Mutating a nanobody against a fungal glutaredoxin-like protein

Target, a glutaredoxin-like protein from Fungi incertae sedis: MAFRSARHVVTLFTKAGQCSLCDEAKHALLRLRKQVDFELKEVDILERENAEFRRLYQYDIPVIHVNGKPAQKHRVVEEKLYRLLTQS

Starting nanobody, numbered sequentially along the chain: QVQLVESGGGLVQAGGSLRLSCAASGSISSFDYMGWYRQAPGKQRELVATIFSEGITHYADSVKGRFTISRDNAKNTVYLQMNSLKPEDTAVYYCRHDDWDGDDDYSYWGQGTQVTVSS

The two are predicted to dock like this:
């Protein structure tokens, strides 16, 4: 059986279509994914099922979690996130 | 702890200018978030402009080319220069400082300063 690398999950909390900082953060994450393998999940806080995330994050978006833990907000700082995603 | 005090609001005619100030007491690190938000009656509070610790700025589309955010590190003060003001810019403007490092989630708001733009 071949070795499998653990994959990180990066979650981006956004307002779809209403957040230019979120668009910038998504572009930064897509650039970073060319260098480091991770799953990108997007959560639109405007969706009804995400009302608790809207309450928590509506003034903080974009909010970035790594493996379910808060990591960054307001923007992606690619160098800092790269270090987080590449440490053991 | 950080305390934020906004000033510079007032009544101005459309096409006019105002300069808002947000004076911070306490320590502002080089990676701290500083932002201006506004809330008009009956509307959600919205982001207007941000300045990051490196001096990188961001603006809402509705204010690009009219508003300029800047920072004076010697005075721990952030400014919002608002030019070509429109009646739709009428709102309470709030300064926000946000100190987020993954574990500590401290957000600070100022009391707000009223901006009223008459037609």

All structures and binding effects described here come from computation rather than experiment.

1. The first candidate combines binder mutations F52Y, H58L, R96D and D98A, and it underperforms the starting sequence by a wide margin in silico. Binder Arg96 originally forms a salt bridge with target Asp60, and binder Asp98 forms one with target Lys73. The mutations remove both pairings and could set two acids against each other. No reliable complex emerges, so this explanation is an inference.

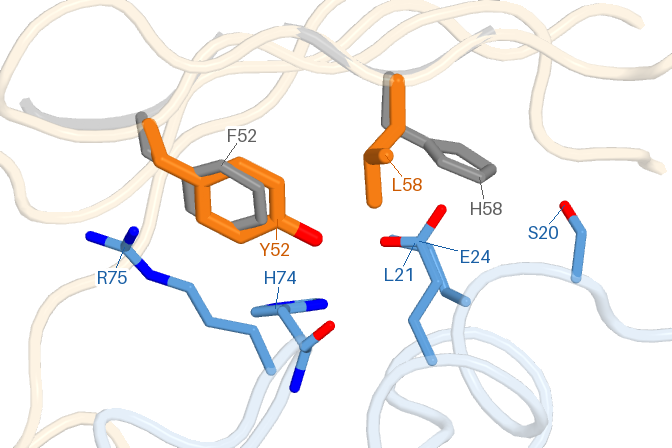
F52Y and H58L overlaid on the parent pose near target Ser20, Leu21, His74 and Arg75, with old side chains gray, new ones orange and target residues blue. Here and below, any dashes link polar atoms that lie close in one sampled model; some don't hold up in repeat predictions, and the text doesn't count them.

2. Together, E54D, I56T, G102D and D103E are predicted to be neutral. The shorter Asp54 in the binder's CDR2 still makes a salt bridge with target Arg75, suggesting that either acid can serve. The other mutated positions have little or no target contact before or after. The starting design remains the parent sequence.

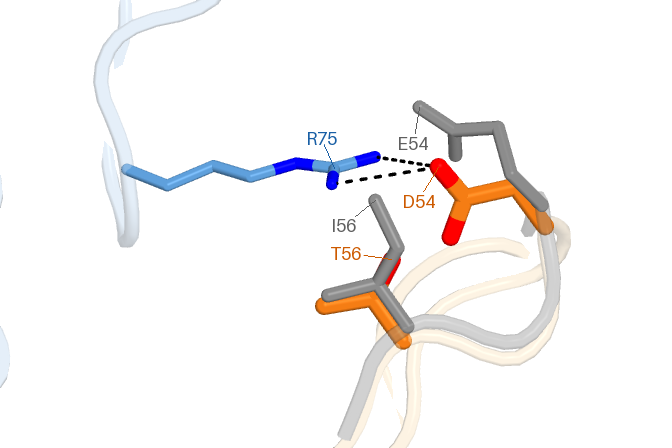
E54D and I56T beside target Arg75.

3. With D105S and S107N, the nanobody is predicted to bind far more weakly. In the parent's CDR3, Asp105 pairs with target Lys73, which Ser107 only grazes. Serine at 105 would relieve repulsion from nearby target Asp60 but give up the salt bridge. That may be a poor trade, although the candidate's placement is too uncertain to tell.

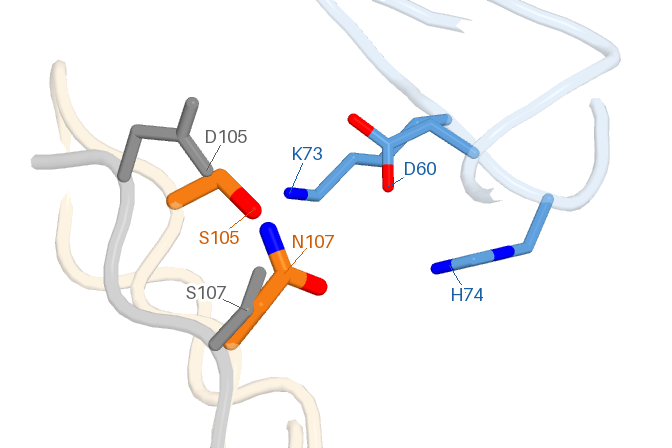
D105S and S107N on the parent pose, with target Asp60, Lys73 and His74.

4. The set F52L, H58Q, R96V and W100I is predicted to be strongly deleterious. Binder Phe52 normally rests against target Leu21, His74 and Arg75, while binder Trp100 lies along the target strand from Pro70 to Lys73. Smaller aliphatic side chains probably cover these surfaces poorly, and valine cannot replace arginine's charge. The new contacts cannot be modelled dependably.

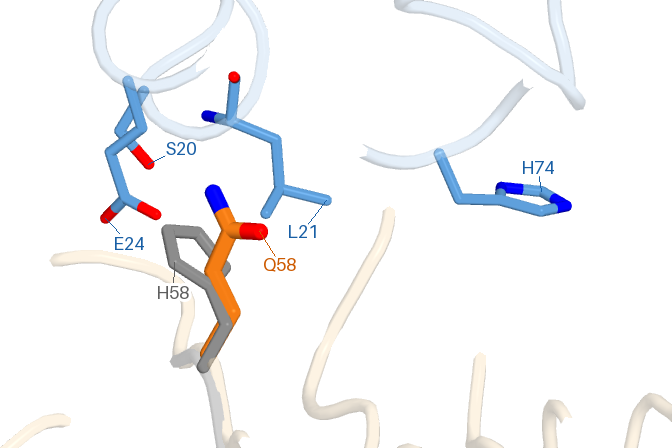
H58Q on the parent pose, near target Ser20, Leu21, Glu24 and His74.

5. A candidate carrying Y33T, F52W, W100F and G102L greatly underperforms in silico, with no well-defined binding mode. Threonine removes the binder ring that lies against target His74, while the ring at 52 grows and the one at 100 shrinks. Aromatic shape may matter here, but the effects cannot be separated.

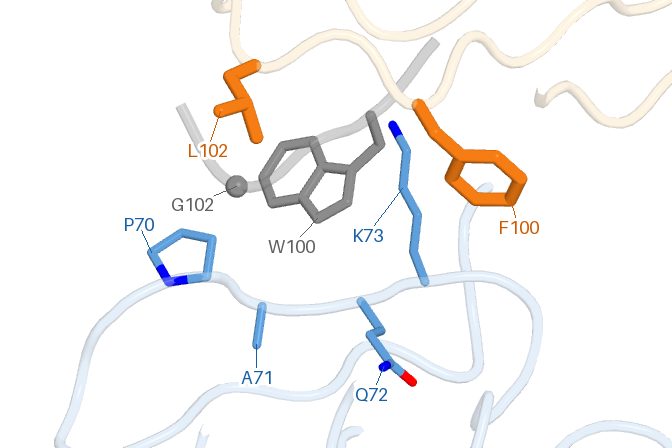
W100F and G102L on the parent pose, along target Pro70 to Lys73.

6. Pairing H58T with W100M is predicted to weaken binding sharply. The parent's His58 hydrogen-bonds to target Ser20 and touches Leu21. Threonine could still offer a hydrogen bond, whereas flexible methionine lacks the flat face that tryptophan presents to the target strand. Lost strand packing is plausible, though no trustworthy structure confirms it.

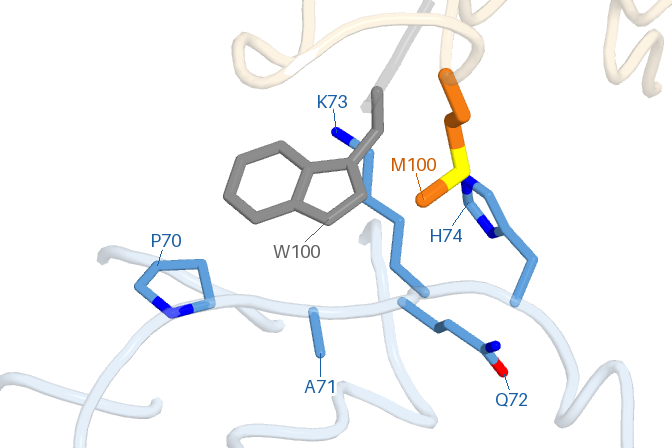
W100M on the parent pose, beside target Pro70 to His74.

7. F52W and H58F are predicted to be highly deleterious in combination. Tryptophan may crowd the site between target Leu21, His74 and Arg75, and a phenylalanine side chain cannot hydrogen-bond to target Ser20. The complex is again poorly defined, but keeping both positions aromatic is evidently not enough.

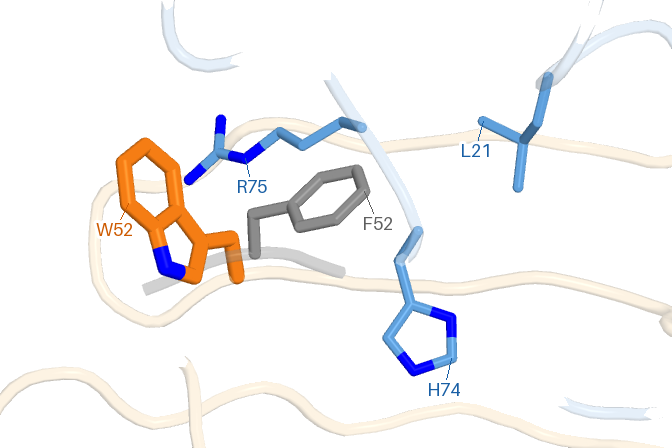
F52W on the parent pose, among target Leu21, His74 and Arg75.

8. With F31I, I56T, D98S and S107D, the nanobody is predicted to bind more tightly. Binder Asp98 pairs with target Lys73 but also sits near the like charge of target Asp60. Neutral Ser98 avoids that repulsion and hydrogen-bonds to both Lys73 and His74. Binder Trp100 also gains packing against target Tyr57 and Val63, and binder His58 against target Glu24. The other new residues make no lasting target contact, so D98S is a plausible contributor, though it is not tested alone. This candidate becomes the parent sequence.

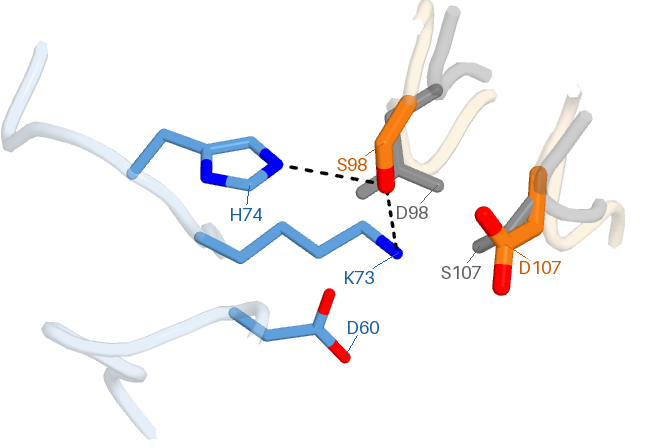
D98S and S107D with target Asp60, Lys73 and His74.

9. Adding Y33R and Y106H gives a candidate that badly underperforms the new parent in silico. Binder Tyr33 leans on target His74, whereas binder Tyr106 only brushes target Lys73. Arginine replaces a ring with a flexible positive side chain beside an already basic stretch of the target. This may be unfavorable, but the resulting arrangement is uncertain.

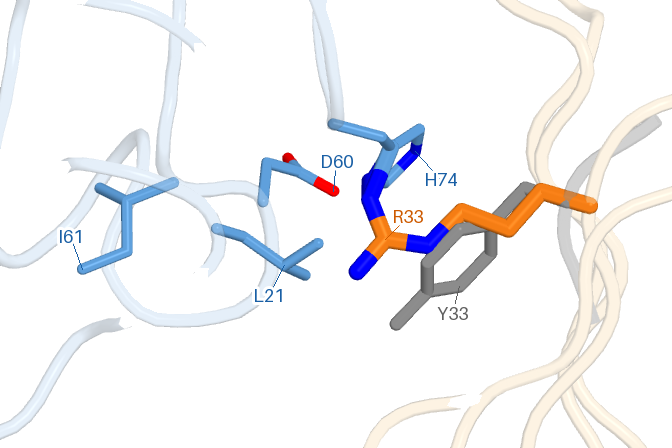
Y33R with target Leu21, Asp60, Ile61 and His74.

10. Y33S with the reversion S98D is predicted to bind much more weakly. Serine is probably too small to reproduce tyrosine's packing against target His74, and aspartate returns a negative charge to the neighborhood of target Asp60. Both readings rest on earlier structures, since this candidate has no convincing fit.

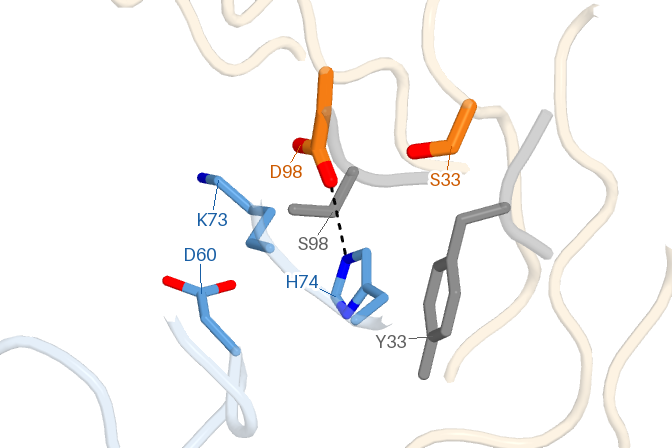
S98D and Y33S near target Asp60, Lys73 and His74.

11. The combination Y33N, F52W, R96F and S98G is predicted to be severely deleterious. Binder positions 33, 52 and 98 all contact target His74 in the parent, so its surroundings change on several sides. Phenylalanine at 96 also cannot keep arginine's bonds to target Asp60 and the Tyr59 backbone. No dependable model shows which loss matters most.

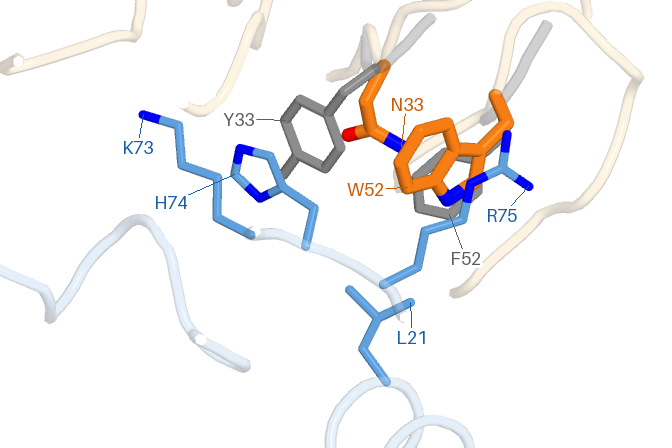
F52W and Y33N on the parent pose, with target Leu21, Lys73, His74 and Arg75.

12. The candidate with D32Q and D105Y underperforms heavily in silico. The parent's Asp32 and Asp105 form salt bridges with target Arg75 and Lys73, respectively. Gln32 makes no persistent contact, and Tyr105 hydrogen-bonds to target Asp60 instead. Binder Ser98 also lets go of target His74. New contacts from binder Tyr33 and Ser98 to Lys73 apparently do not compensate.

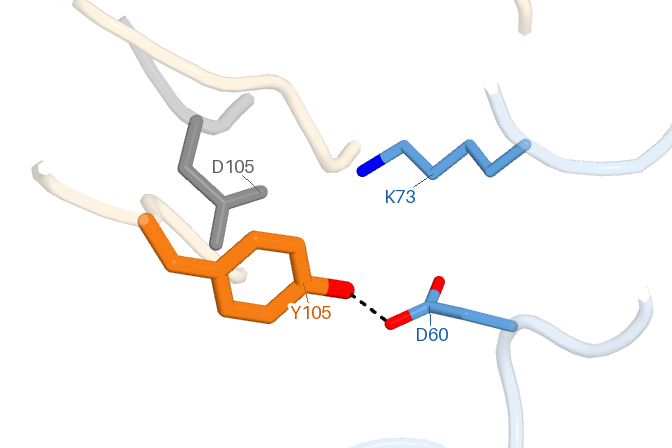
D105Y with target Asp60 and Lys73.

13. D32N, Y33F, D99V and D105E together are predicted to bind far more weakly. Binder Asn32 hydrogen-bonds to target Arg75 in place of a salt bridge, while Phe33 keeps the packing against target His74. Binder Glu105 retains its charge but bonds to the backbone of target Lys73 rather than its amino group. The nanobody shifts, and its Arg96 and His58 lose hydrogen bonds to target Tyr59 and Glu24, respectively. Side-chain length may therefore matter alongside charge.

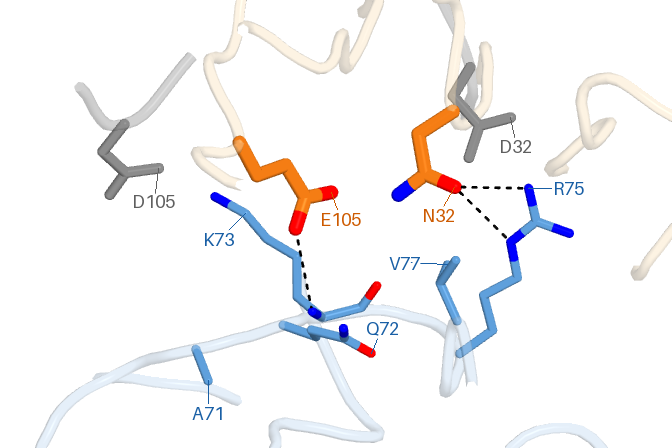
D32N and D105E with target Ala71, Gln72, Lys73, Arg75 and Val77.

14. A candidate bearing E54D and H58S outperforms the parent in silico. Binder Asp54 preserves the salt bridge with target Arg75. Binder Ser58 keeps the hydrogen bond to target Ser20 and the packing against Leu21, but gives up histidine's contacts with target Glu24. A compact polar residue may fit more comfortably, although the contacts alone do not explain the gain. Both mutations enter the parent sequence.

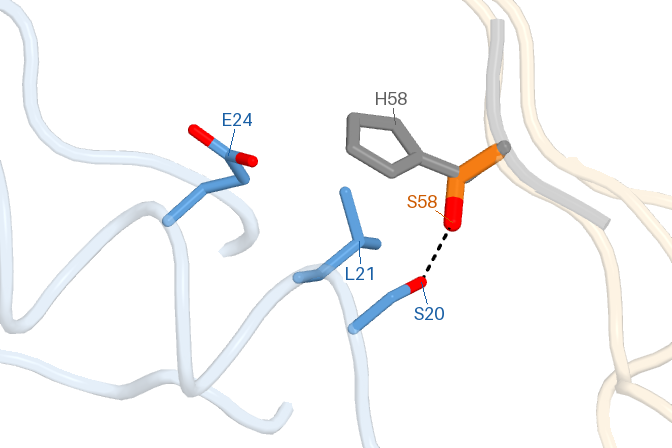
H58S with target Ser20, Leu21 and Glu24.

15. Y33F, S98R, D99N and W100Y are jointly predicted to be deleterious. The nanobody docks differently: its residue 33 moves from target His74 to Val77, Glu79 and Lys80, and its residue 100 leaves a broad patch around target Pro70 for Arg75. A long, positive Arg98 may not fit where serine bonds to target Lys73 and His74, and it scarcely reaches the target in the new orientation.

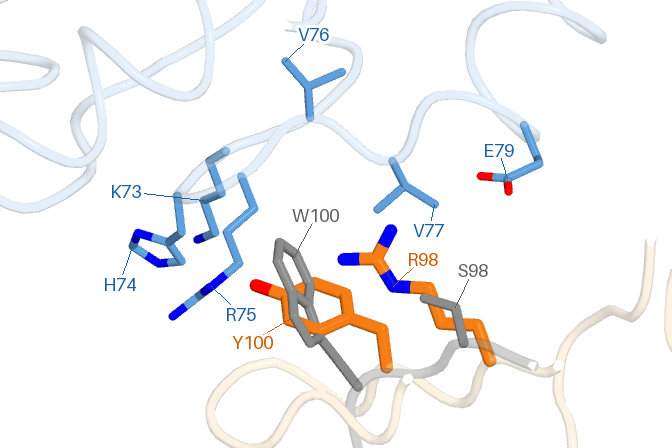
W100Y and S98R, with the parent overlaid on the new pose, near target Lys73 to Val77 and Glu79.

16. With Y33K and S98D, predicted binding is much weaker. As in candidate 10, the binder loses the ring against target His74 and regains an acid near target Asp60. Lysine's longer chain does not rescue that combination. The bound geometry is unresolved, and neither mutation can be blamed alone.

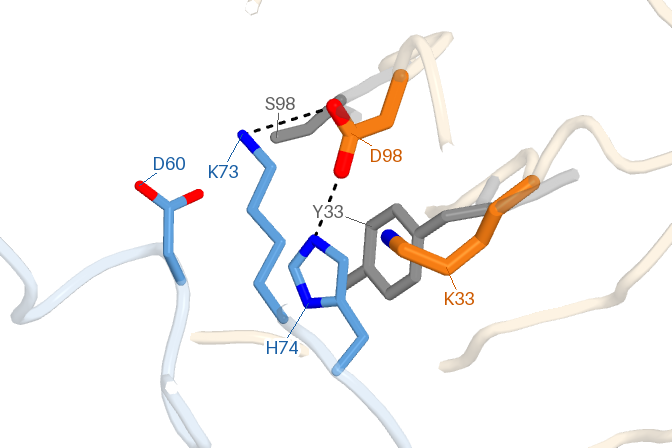
S98D and Y33K near target Asp60, Lys73 and His74.

17. The set D32E, Y33F, D54S and Y106H underperforms by a large margin in silico. Binder Glu32 still pairs with target Arg75, and Phe33 still meets target His74. Binder Ser54, however, loses the salt bridge to Arg75, and His106 loses a marginal contact with target Lys73. The missing charge at 54 is the clearest change, though the other mutations may contribute.

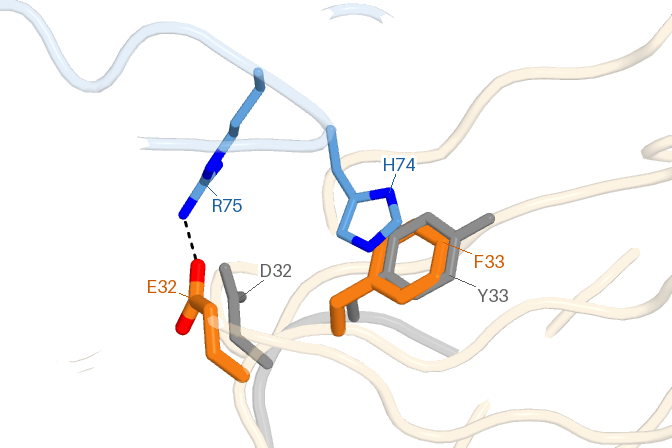
D32E and Y33F with target His74 and Arg75.

The best design is candidate 14, which carries F31I, E54D, I56T, H58S, D98S and S107D. It is predicted to bind far more tightly than the start, and its interface is modelled with moderate confidence.

Its sequence is: QVQLVESGGGLVQAGGSLRLSCAASGSISSIDYMGWYRQAPGKQRELVATIFSDGTTSYADSVKGRFTISRDNAKNTVYLQMNSLKPEDTAVYYCRHSDWDGDDDYDYWGQGTQVTVSS

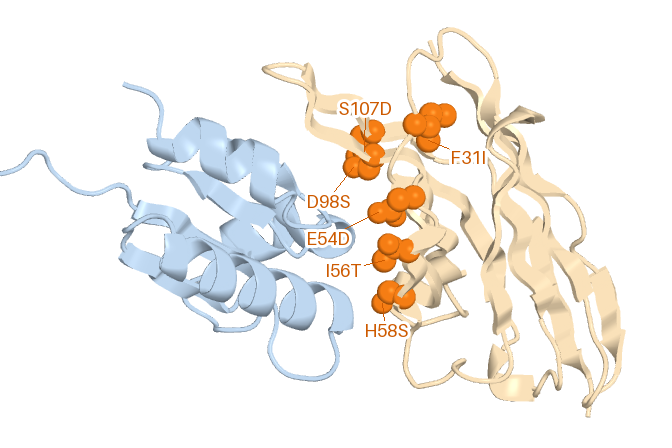
The whole final complex, with the target pale blue, the binder pale orange and side chains that differ from the start as orange spheres.

The predictions favor a binder that surrounds the target's Lys73, His74 and Arg75 with well-placed acids and rings. Binder Asp32 and an acid at 54 pair with Arg75, Asp105 pairs with Lys73, and Tyr33 and Phe52 lie against His74. At binder position 98, close to both target Lys73 and Asp60, a small neutral hydrogen-bonding residue appears preferable to a charged one.

Around this center, the models favor binder Trp100 across target Tyr57, Val63 and the Pro70 to Lys73 strand, and a small polar Ser58 beside target Ser20 and Leu21. Binder Arg96 pairs with target Asp60 and joins the unmutated framework residues Tyr37, Arg45 and Trp109 around target Tyr59. The predictions argue against neutralizing the salt-bridging acids at binder positions 32, 54 and 105, replacing Arg96, or altering the rings at 33, 52 and 100. Because every candidate changes several residues, each of these preferences is inferred from combinations.